# Side-chain swaps in a minibinder against TsaE

The target is TsaE from Bacteroidota, a protein involved in making the tRNA modification threonylcarbamoyladenosine.

Target sequence: MKALLYLSGMEMEFDLAGLDAIAQSLWQQYSHKSVWAFYAPMGSGKTTLIAALCRVIGCQDAVSSPTFSIINEYLLQNGSSLYHMDWYRLKGVEDAIEAGVQDLLERKNALVFIEWPELAEDLLNNEVLRIHLEWRGPETRYIKVS

The binder has 81 residues and forms two helices joined by a loop.

Starting sequence: GLREEYRRVLEERSAFLAEFSAFYADMERFYLRVQGTGRESEPASQREAERYRQEYAARLERLFRYAARLRELRRRIAAEQ

A model of the two together, with the target as the first chain:
């Protein structure tokens, strides 16, 4: 019986005051995932969550090597890199290809955070960690991970 | 064939993305307004936020269906080689 596997993903309401604890739990549970896609409309707390994740992971100063102004590189304390992409200005898959997005998605030993994955969703496979963050009130948020 | 269907689905997804972008901009304006006026706790604001959540989820599900179809078509096209 594999019923417990359907409940393995994080799904809960939480207070913004607990955001750092959420970030710690996400990293502890999903650090094996190399690509993280954030489905998080404005007002959901996405920027604060990503900042908390960077603190947990140990992000250092930006190295900043933009290919098309949509890819930012940050050094991690362990010497590897986090690539933070914001796909907000993409018009489609063609823009992502011109920016070199596919190479990063396929690169071994790269950690990748994607904001606005909606704009080129068909580049993402089933191994991507999908984080949904929603506003539920002034201090309450909802997170679902799959 | 498969390449013609792939191109058709891409065009449909492109049209849907334009509509999704307009909806998303409307949703962003809503959140900026309630935050800017301090009305986040009002029941009317919470009802409107719930409507936006439901509409966003429905559009995102459509987007996932387009993405799944495009991935399948790419796989099948590659298999013909």
């Amino acid at each position: 019986m594999k019923a417990l596997l359907y409940l393995s993903g994080m799904e809960m309401e939480f207070d913004l005051a607990g955001l750092d604890a959420i970030a710690q739990s996400l990293w502890q549970q999903y650090s094996h995932k190399s690509v993280w896609a954030f489905y998080a409309p404005m007002g959901s707390g996405k920027t604060t969550l990503i900042a908390a994740l960077c603190r947990v992971i140990g992000c250092q100063d930006a190295v900043s090597s933009p290919t098309f102004s949509i890819i930012n590189e940050y050094l991690l304390q362990n010497g590897s890199s986090l690539y933070h992409m914001d796909w907000y200005r993409l018009k489609g898959v063609e823009d992502a290809i011109e920016a070199g997005v596919q190479d990063l998605l396929e690169r071994k030993n790269a950690l990748v955070f994607i904001e606005w994955p909606e704009l080129a969703e068909d580049l993402l496979n089933n191994e991507v960690l999908r984080i949904h963050l929603e506003w539920r009130g002034p201090e309450t948020r909802y997170i679902k991970v799959s | 064939g498969l390449r013609e269907e792939y191109r058709r689905v891409l065009e449909e997804r492109s049209a849907f993305l334009a509509e999704f972008s307009a909806f998303y901009a409307d949703m962003e304006r809503f959140y900026l307004r309630v935050q800017g006026t301090g009305r986040e706790s009002e029941p009317a604001s919470q009802r409107e936020a719930e409507r936006y959540r439901q509409e966003y989820a429905a559009r995102l599900e459509r987007l996932f269906r387009y993405a799944a179809r495009l991935r399948e078509l790419r796989r099948r096209i590659a298999a013909e080689q």

The site on TsaE includes a largely nonpolar stretch from Y39 to G43, a strand carrying W135, and an acidic helical patch containing E118, E121 and D122. All structures and binding outcomes described here are computed predictions, not experimental measurements. Each step applies one or more swaps to the template, meaning the best design so far.

## 1. L17K

L17K leaves predicted affinity about the same. In the first helix, leucine rests against target L119. Lysine preserves that contact and adds hydrogen bonds to the backbone of target L90 and L119. The cost of partly burying a charge may offset these bonds, and the template keeps leucine.

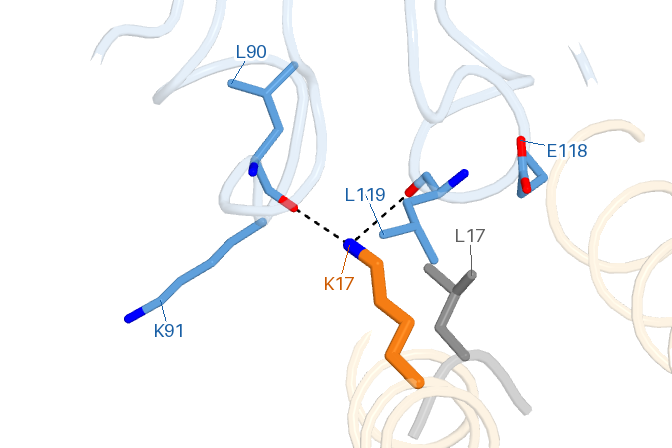
L17K is shown with the old side chain in gray, the new one in orange, and target L90, K91, E118 and L119 in blue. Each close-up shows one of several predicted models, with close polar atoms joined by dashes; the text goes by what most predictions agree on, which may be fewer bonds.

## 2. L60R

With L60R, the design is predicted to bind much worse. Binder L60, in the second helix, lies against target Y39 and E118, whereas the variant cannot be placed reliably. Despite the nearby acid, this position probably needs compact nonpolar packing more than a positive charge. Leucine stays.

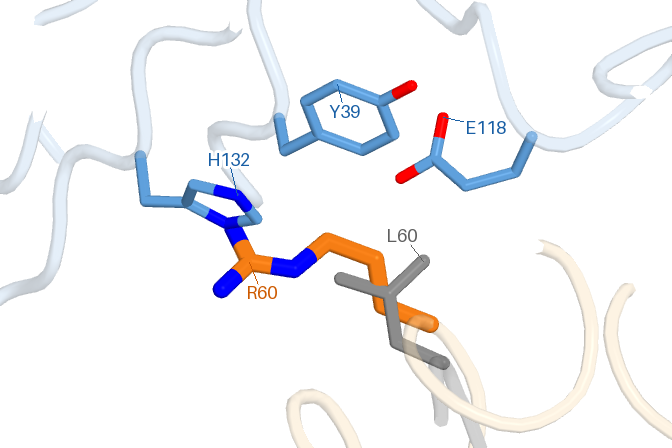
L60R is overlaid on the template's pose, beside target Y39, E118 and H132.

## 3. Y24S+R53E

Predicted affinity decreases with Y24S+R53E. Binder Y24 touches target P41 and W116 and hydrogen-bonds to the M42 backbone. Binder R53 lies along target E134 and R136 and bonds to the W135 backbone.

The variant's pose is uncertain. Serine removes an aromatic surface, and glutamate may trade repulsion from target R136 for repulsion from E134. Their effects cannot be separated, and both swaps are dropped.

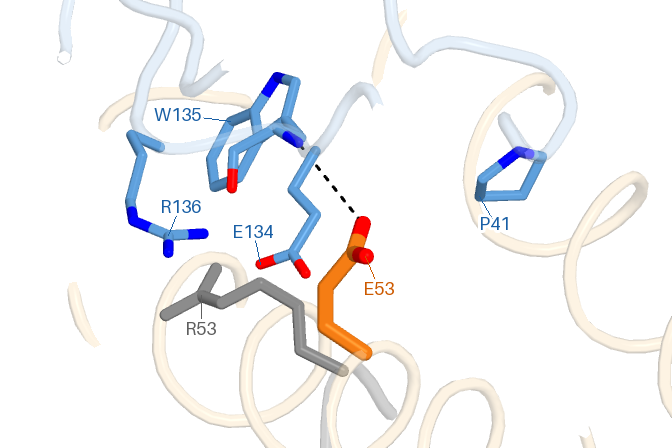
R53E appears with target P41, E134, W135 and R136.

## 4. L70F

The L70F variant is predicted to bind worse and is set aside. Leucine, late in the second helix, contacts target D122. No dependable pose emerges for phenylalanine, but a larger, rigid ring may fit poorly beside this acidic residue.

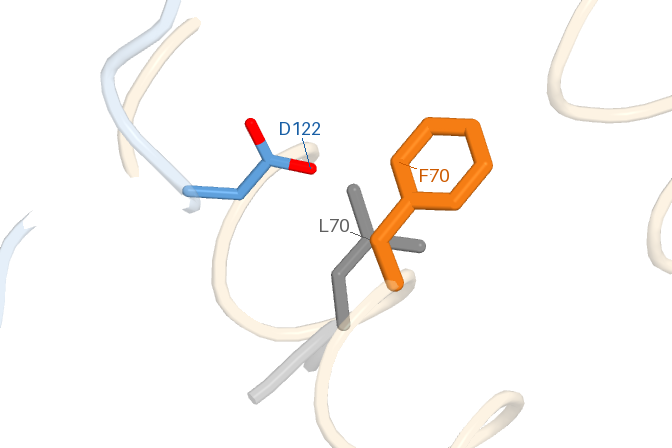
L70F is drawn next to target D122.

## 5. A67N

A67N causes a large decrease in predicted affinity. This second-helix alanine sits against target E121 and D122, and the variant has no trustworthy placement. The helix plausibly approaches too closely here to accommodate much more than a methyl group. Alanine is retained.

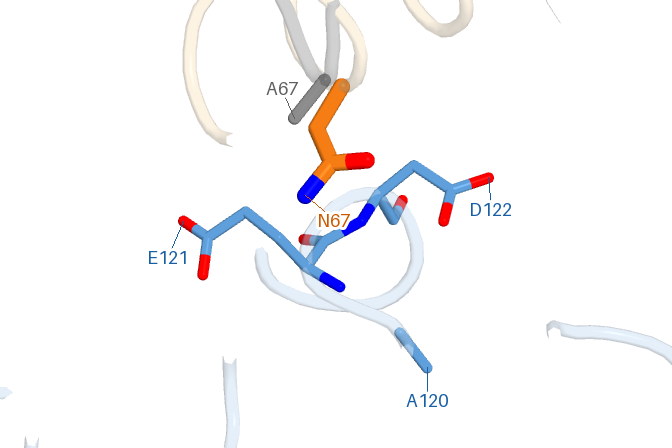
A67N is superimposed on the template's pose, with target A120, E121 and D122.

## 6. S14N

With S14N, the design is predicted to bind much better and becomes the template. Neither residue at this first-helix position makes a persistent target contact. Elsewhere, binder R71 gains a hydrogen bond to the target E121 backbone, and binder R71 and R74 both settle against target D122. The effect may be indirect, but the contacts do not reveal how it arises.

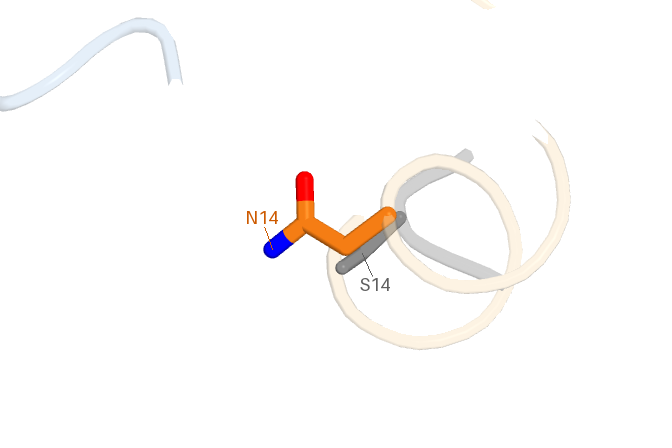
S14N is shown with no target residue near enough to draw.

## 7. S41G

Predicted affinity is essentially unchanged by S41G. Serine and glycine in this binder loop both merely graze target P138, so there is apparently little interaction to gain or lose. The template keeps serine.

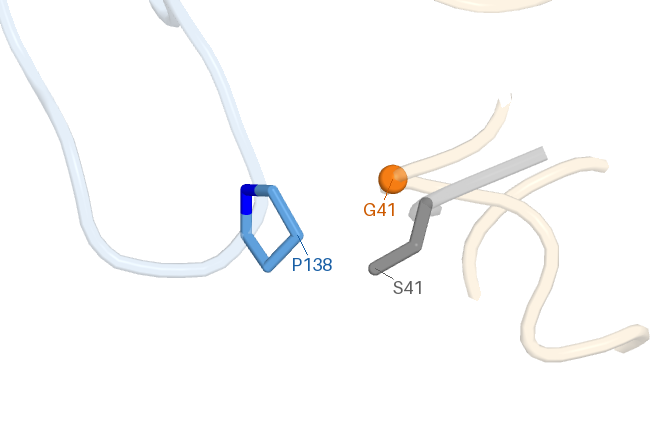
S41G appears beside target P138.

## 8. V34M

V34M increases predicted affinity and is carried forward. Valine, late in the first helix, has no lasting target contact, whereas methionine reaches target W135. Binder E40 also gains a hydrogen bond to that tryptophan. The longer, flexible side chain probably helps by covering part of the indole ring.

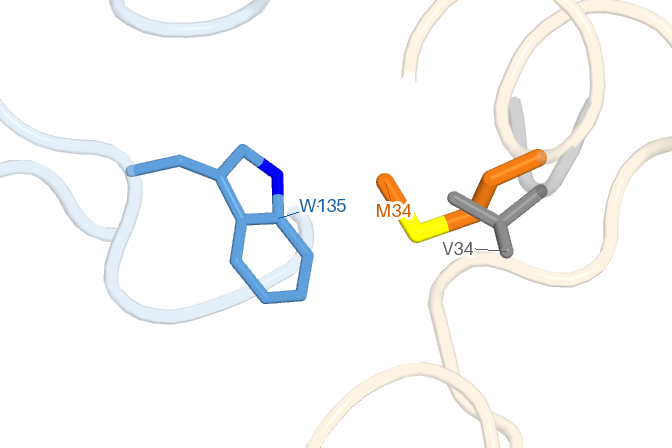
V34M is drawn with target W135.

## 9. F64E+R74Q

The F64E+R74Q variant is predicted to bind far worse. In the second helix, F64 contacts target Y39, E121 and H132, while R74 forms a salt bridge with target D122 and hydrogen-bonds to its backbone.

The variant's contacts are uncertain. Replacing a ring with an acid near target E121 could be costly, as could removing the charge that pairs with D122. Neither swap is isolated, and neither is kept.

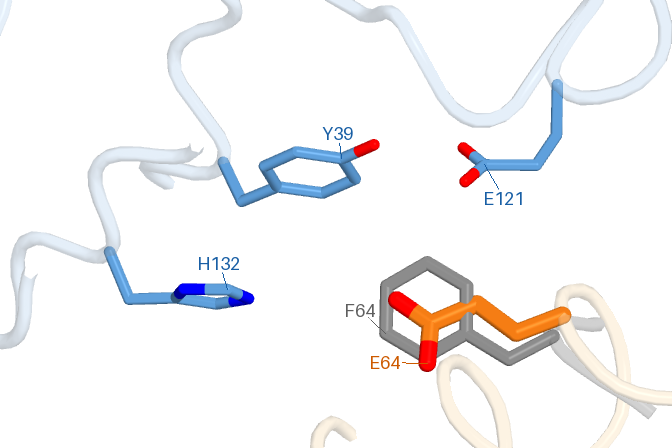
F64E is shown among target Y39, E121 and H132.

## 10. Q35R+A67P

Predicted affinity decreases sharply with Q35R+A67P. Binder Q35 brushes target G43 and W135, while arginine finds no consistent partner. At binder position 67, proline still touches target E121 but loses D122. Proline tends to distort helices, making it a plausible cause, although arginine may contribute. Binder E40 also loses its contacts with target W135. The template stands.

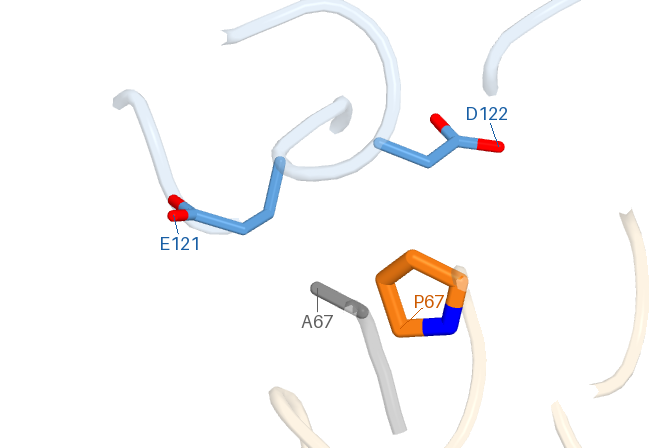
A67P appears with target E121 and D122.

## 11. L70W

L70W yields a design predicted to bind worse. Tryptophan keeps leucine's contact with target D122 and also reaches target V93, but binder R74 loses its packing and salt bridge with D122. Together with L70F, this suggests that bulky rings here disturb the fit against the acidic patch. Leucine remains.

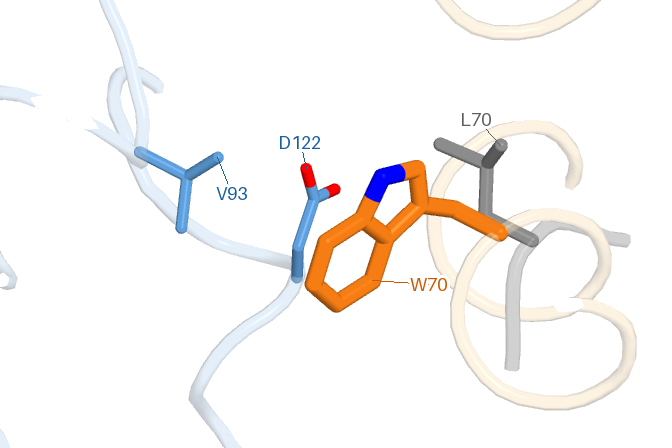
L70W is drawn beside target V93 and D122.

## 12. L17I+Y56R

With L17I+Y56R, predicted affinity decreases greatly. Isoleucine touches target L119 just as leucine does. Binder Y56, in the second helix, lies against target P41 and hydrogen-bonds to E118. Arginine retains the P41 contact but exchanges that bond for one to the target Y39 backbone and a salt bridge with target E134.

Nearby packing shifts too: binder L60 loses target Y39, and binder Y24 moves from target Y88 to E118. The new polar contacts may be a poor substitute for tyrosine's fit, though isoleucine's share is unknown. Both swaps are discarded.

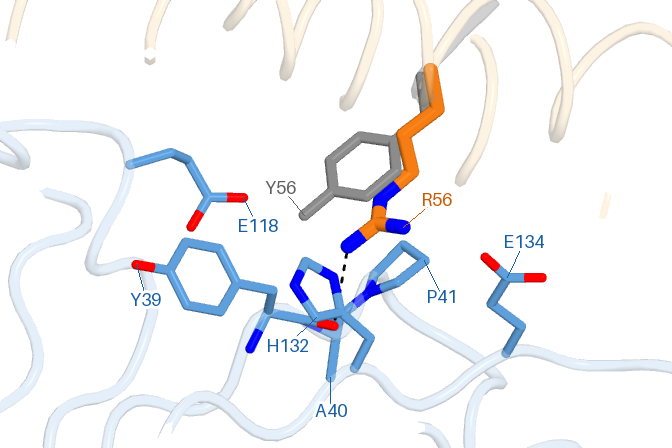
Y56R is shown with target Y39, A40, P41, E118, H132 and E134.

## 13. A67Y

The A67Y variant is predicted to bind much worse and is not adopted. Alanine's packing against target E121 and D122 gives way to an unreliable pose. Taken with the asparagine and proline variants, this points to a need for a small, helix-friendly residue.

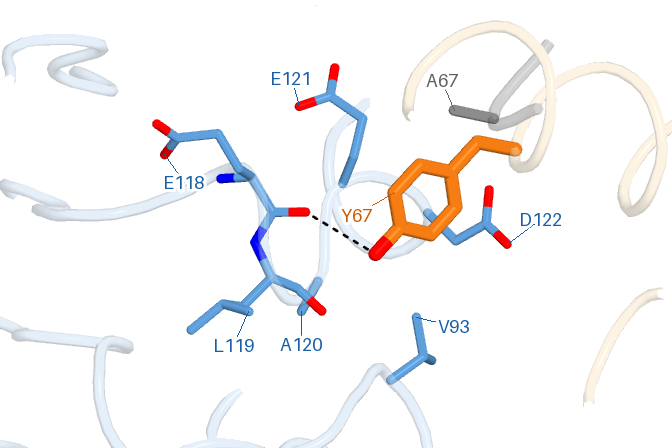
A67Y appears with target V93 and the stretch from E118 to D122.

## 14. Q35F+Q46L

Predicted affinity increases with Q35F+Q46L, and both swaps enter the template. Where binder Q35 only skims the surface, phenylalanine rests against target M42, G43 and W135. In the second helix, leucine maintains Q46's contact with target W135 using a nonpolar side chain.

Better hydrophobic coverage probably outweighs the loss of binder E40's hydrogen bond to target W135 and binder Y24's contact with target P41. The gain cannot be assigned to either swap alone.

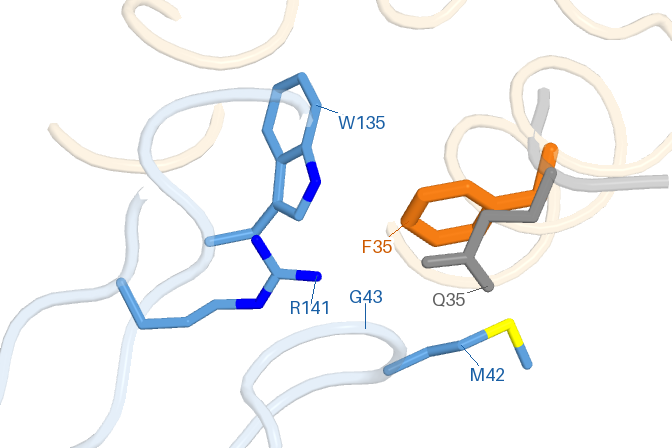
Q35F is drawn with target M42, G43, W135 and R141.

## 15. M34A

M34A produces a steep decrease in predicted affinity. Methionine lies against target W135, and alanine loses that contact. Valine also lacks it, which supports the inference that this position needs enough length to reach the ring. Methionine is kept.

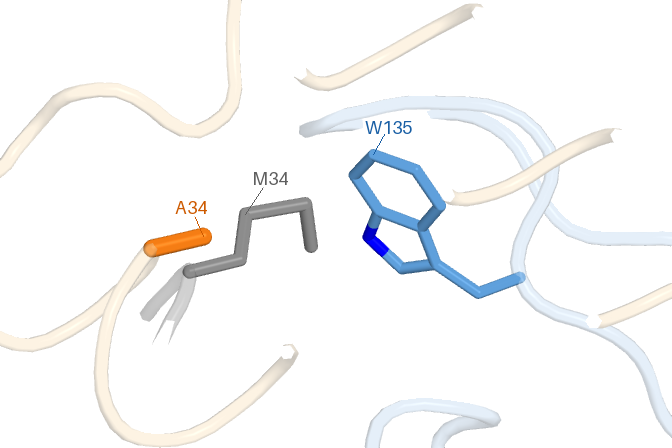
M34A is shown next to target W135.

## 16. E40Y

The E40Y variant is predicted to bind about as well as the template. In the binder loop, glutamate and tyrosine both contact target W135 and P138. The ring finds no additional partner, which may explain the lack of benefit, and glutamate stays.

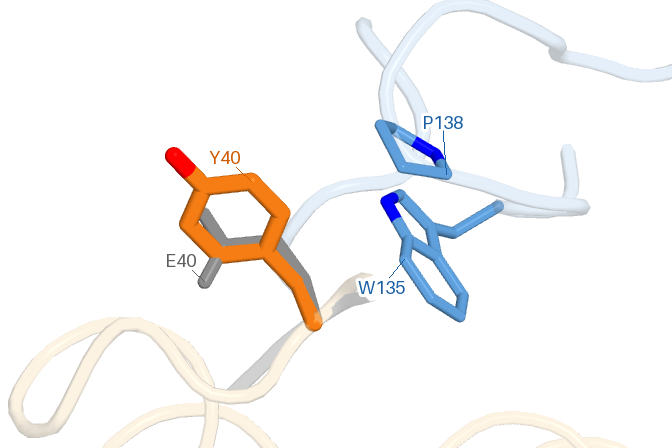
E40Y appears beside target W135 and P138.

## The final design

The best design comes from step 14 and carries S14N+V34M+Q35F+Q46L. It is predicted to bind much better than the starting design, and its interface is modelled with confidence.

Final sequence: GLREEYRRVLEERNAFLAEFSAFYADMERFYLRMFGTGRESEPASLREAERYRQEYAARLERLFRYAARLRELRRRIAAEQ

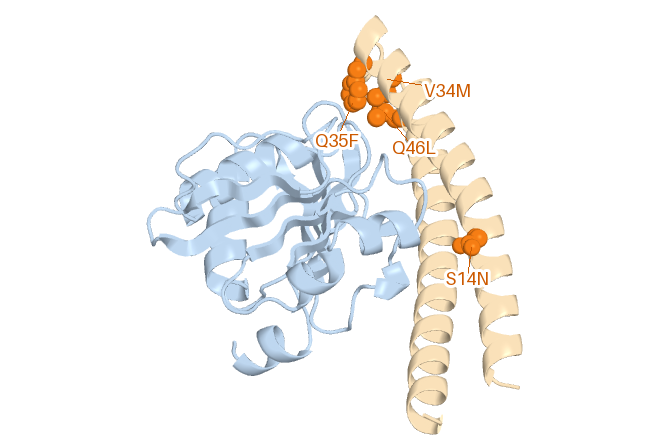
The final complex shows the target in pale blue and the binder in pale orange, with side chains that differ from the start as orange spheres.

## What TsaE wants from a binder

The predictions favor nonpolar coverage of target W135 and M42. Binder Y31 and F35 touch both, while M34, L46 and A49 further surround the tryptophan. The clearest evidence is for a long hydrophobic side chain at position 34, since F35 and L46 are supported only as a pair.

In the middle of the interface, they favor keeping binder Y24, Y56, L60 and F64, whose aromatic or aliphatic surfaces meet target residues including Y39, P41, W116 and E118. Every variant with serine or a charged residue at one of these positions is predicted to bind worse, although only L60R is tested alone.

At the acidic patch, the favored arrangement is alanine at binder position 67 and leucine at 70, with binder R13 and R74 pairing with target D122 and R71 bonding to the target backbone. Larger residues or proline at 67, and aromatic rings at 70, are best avoided.

Asparagine is also favored at binder position 14 despite having no stable target contact, while the swaps tested in the binder loop at 40 and 41 make little predicted difference.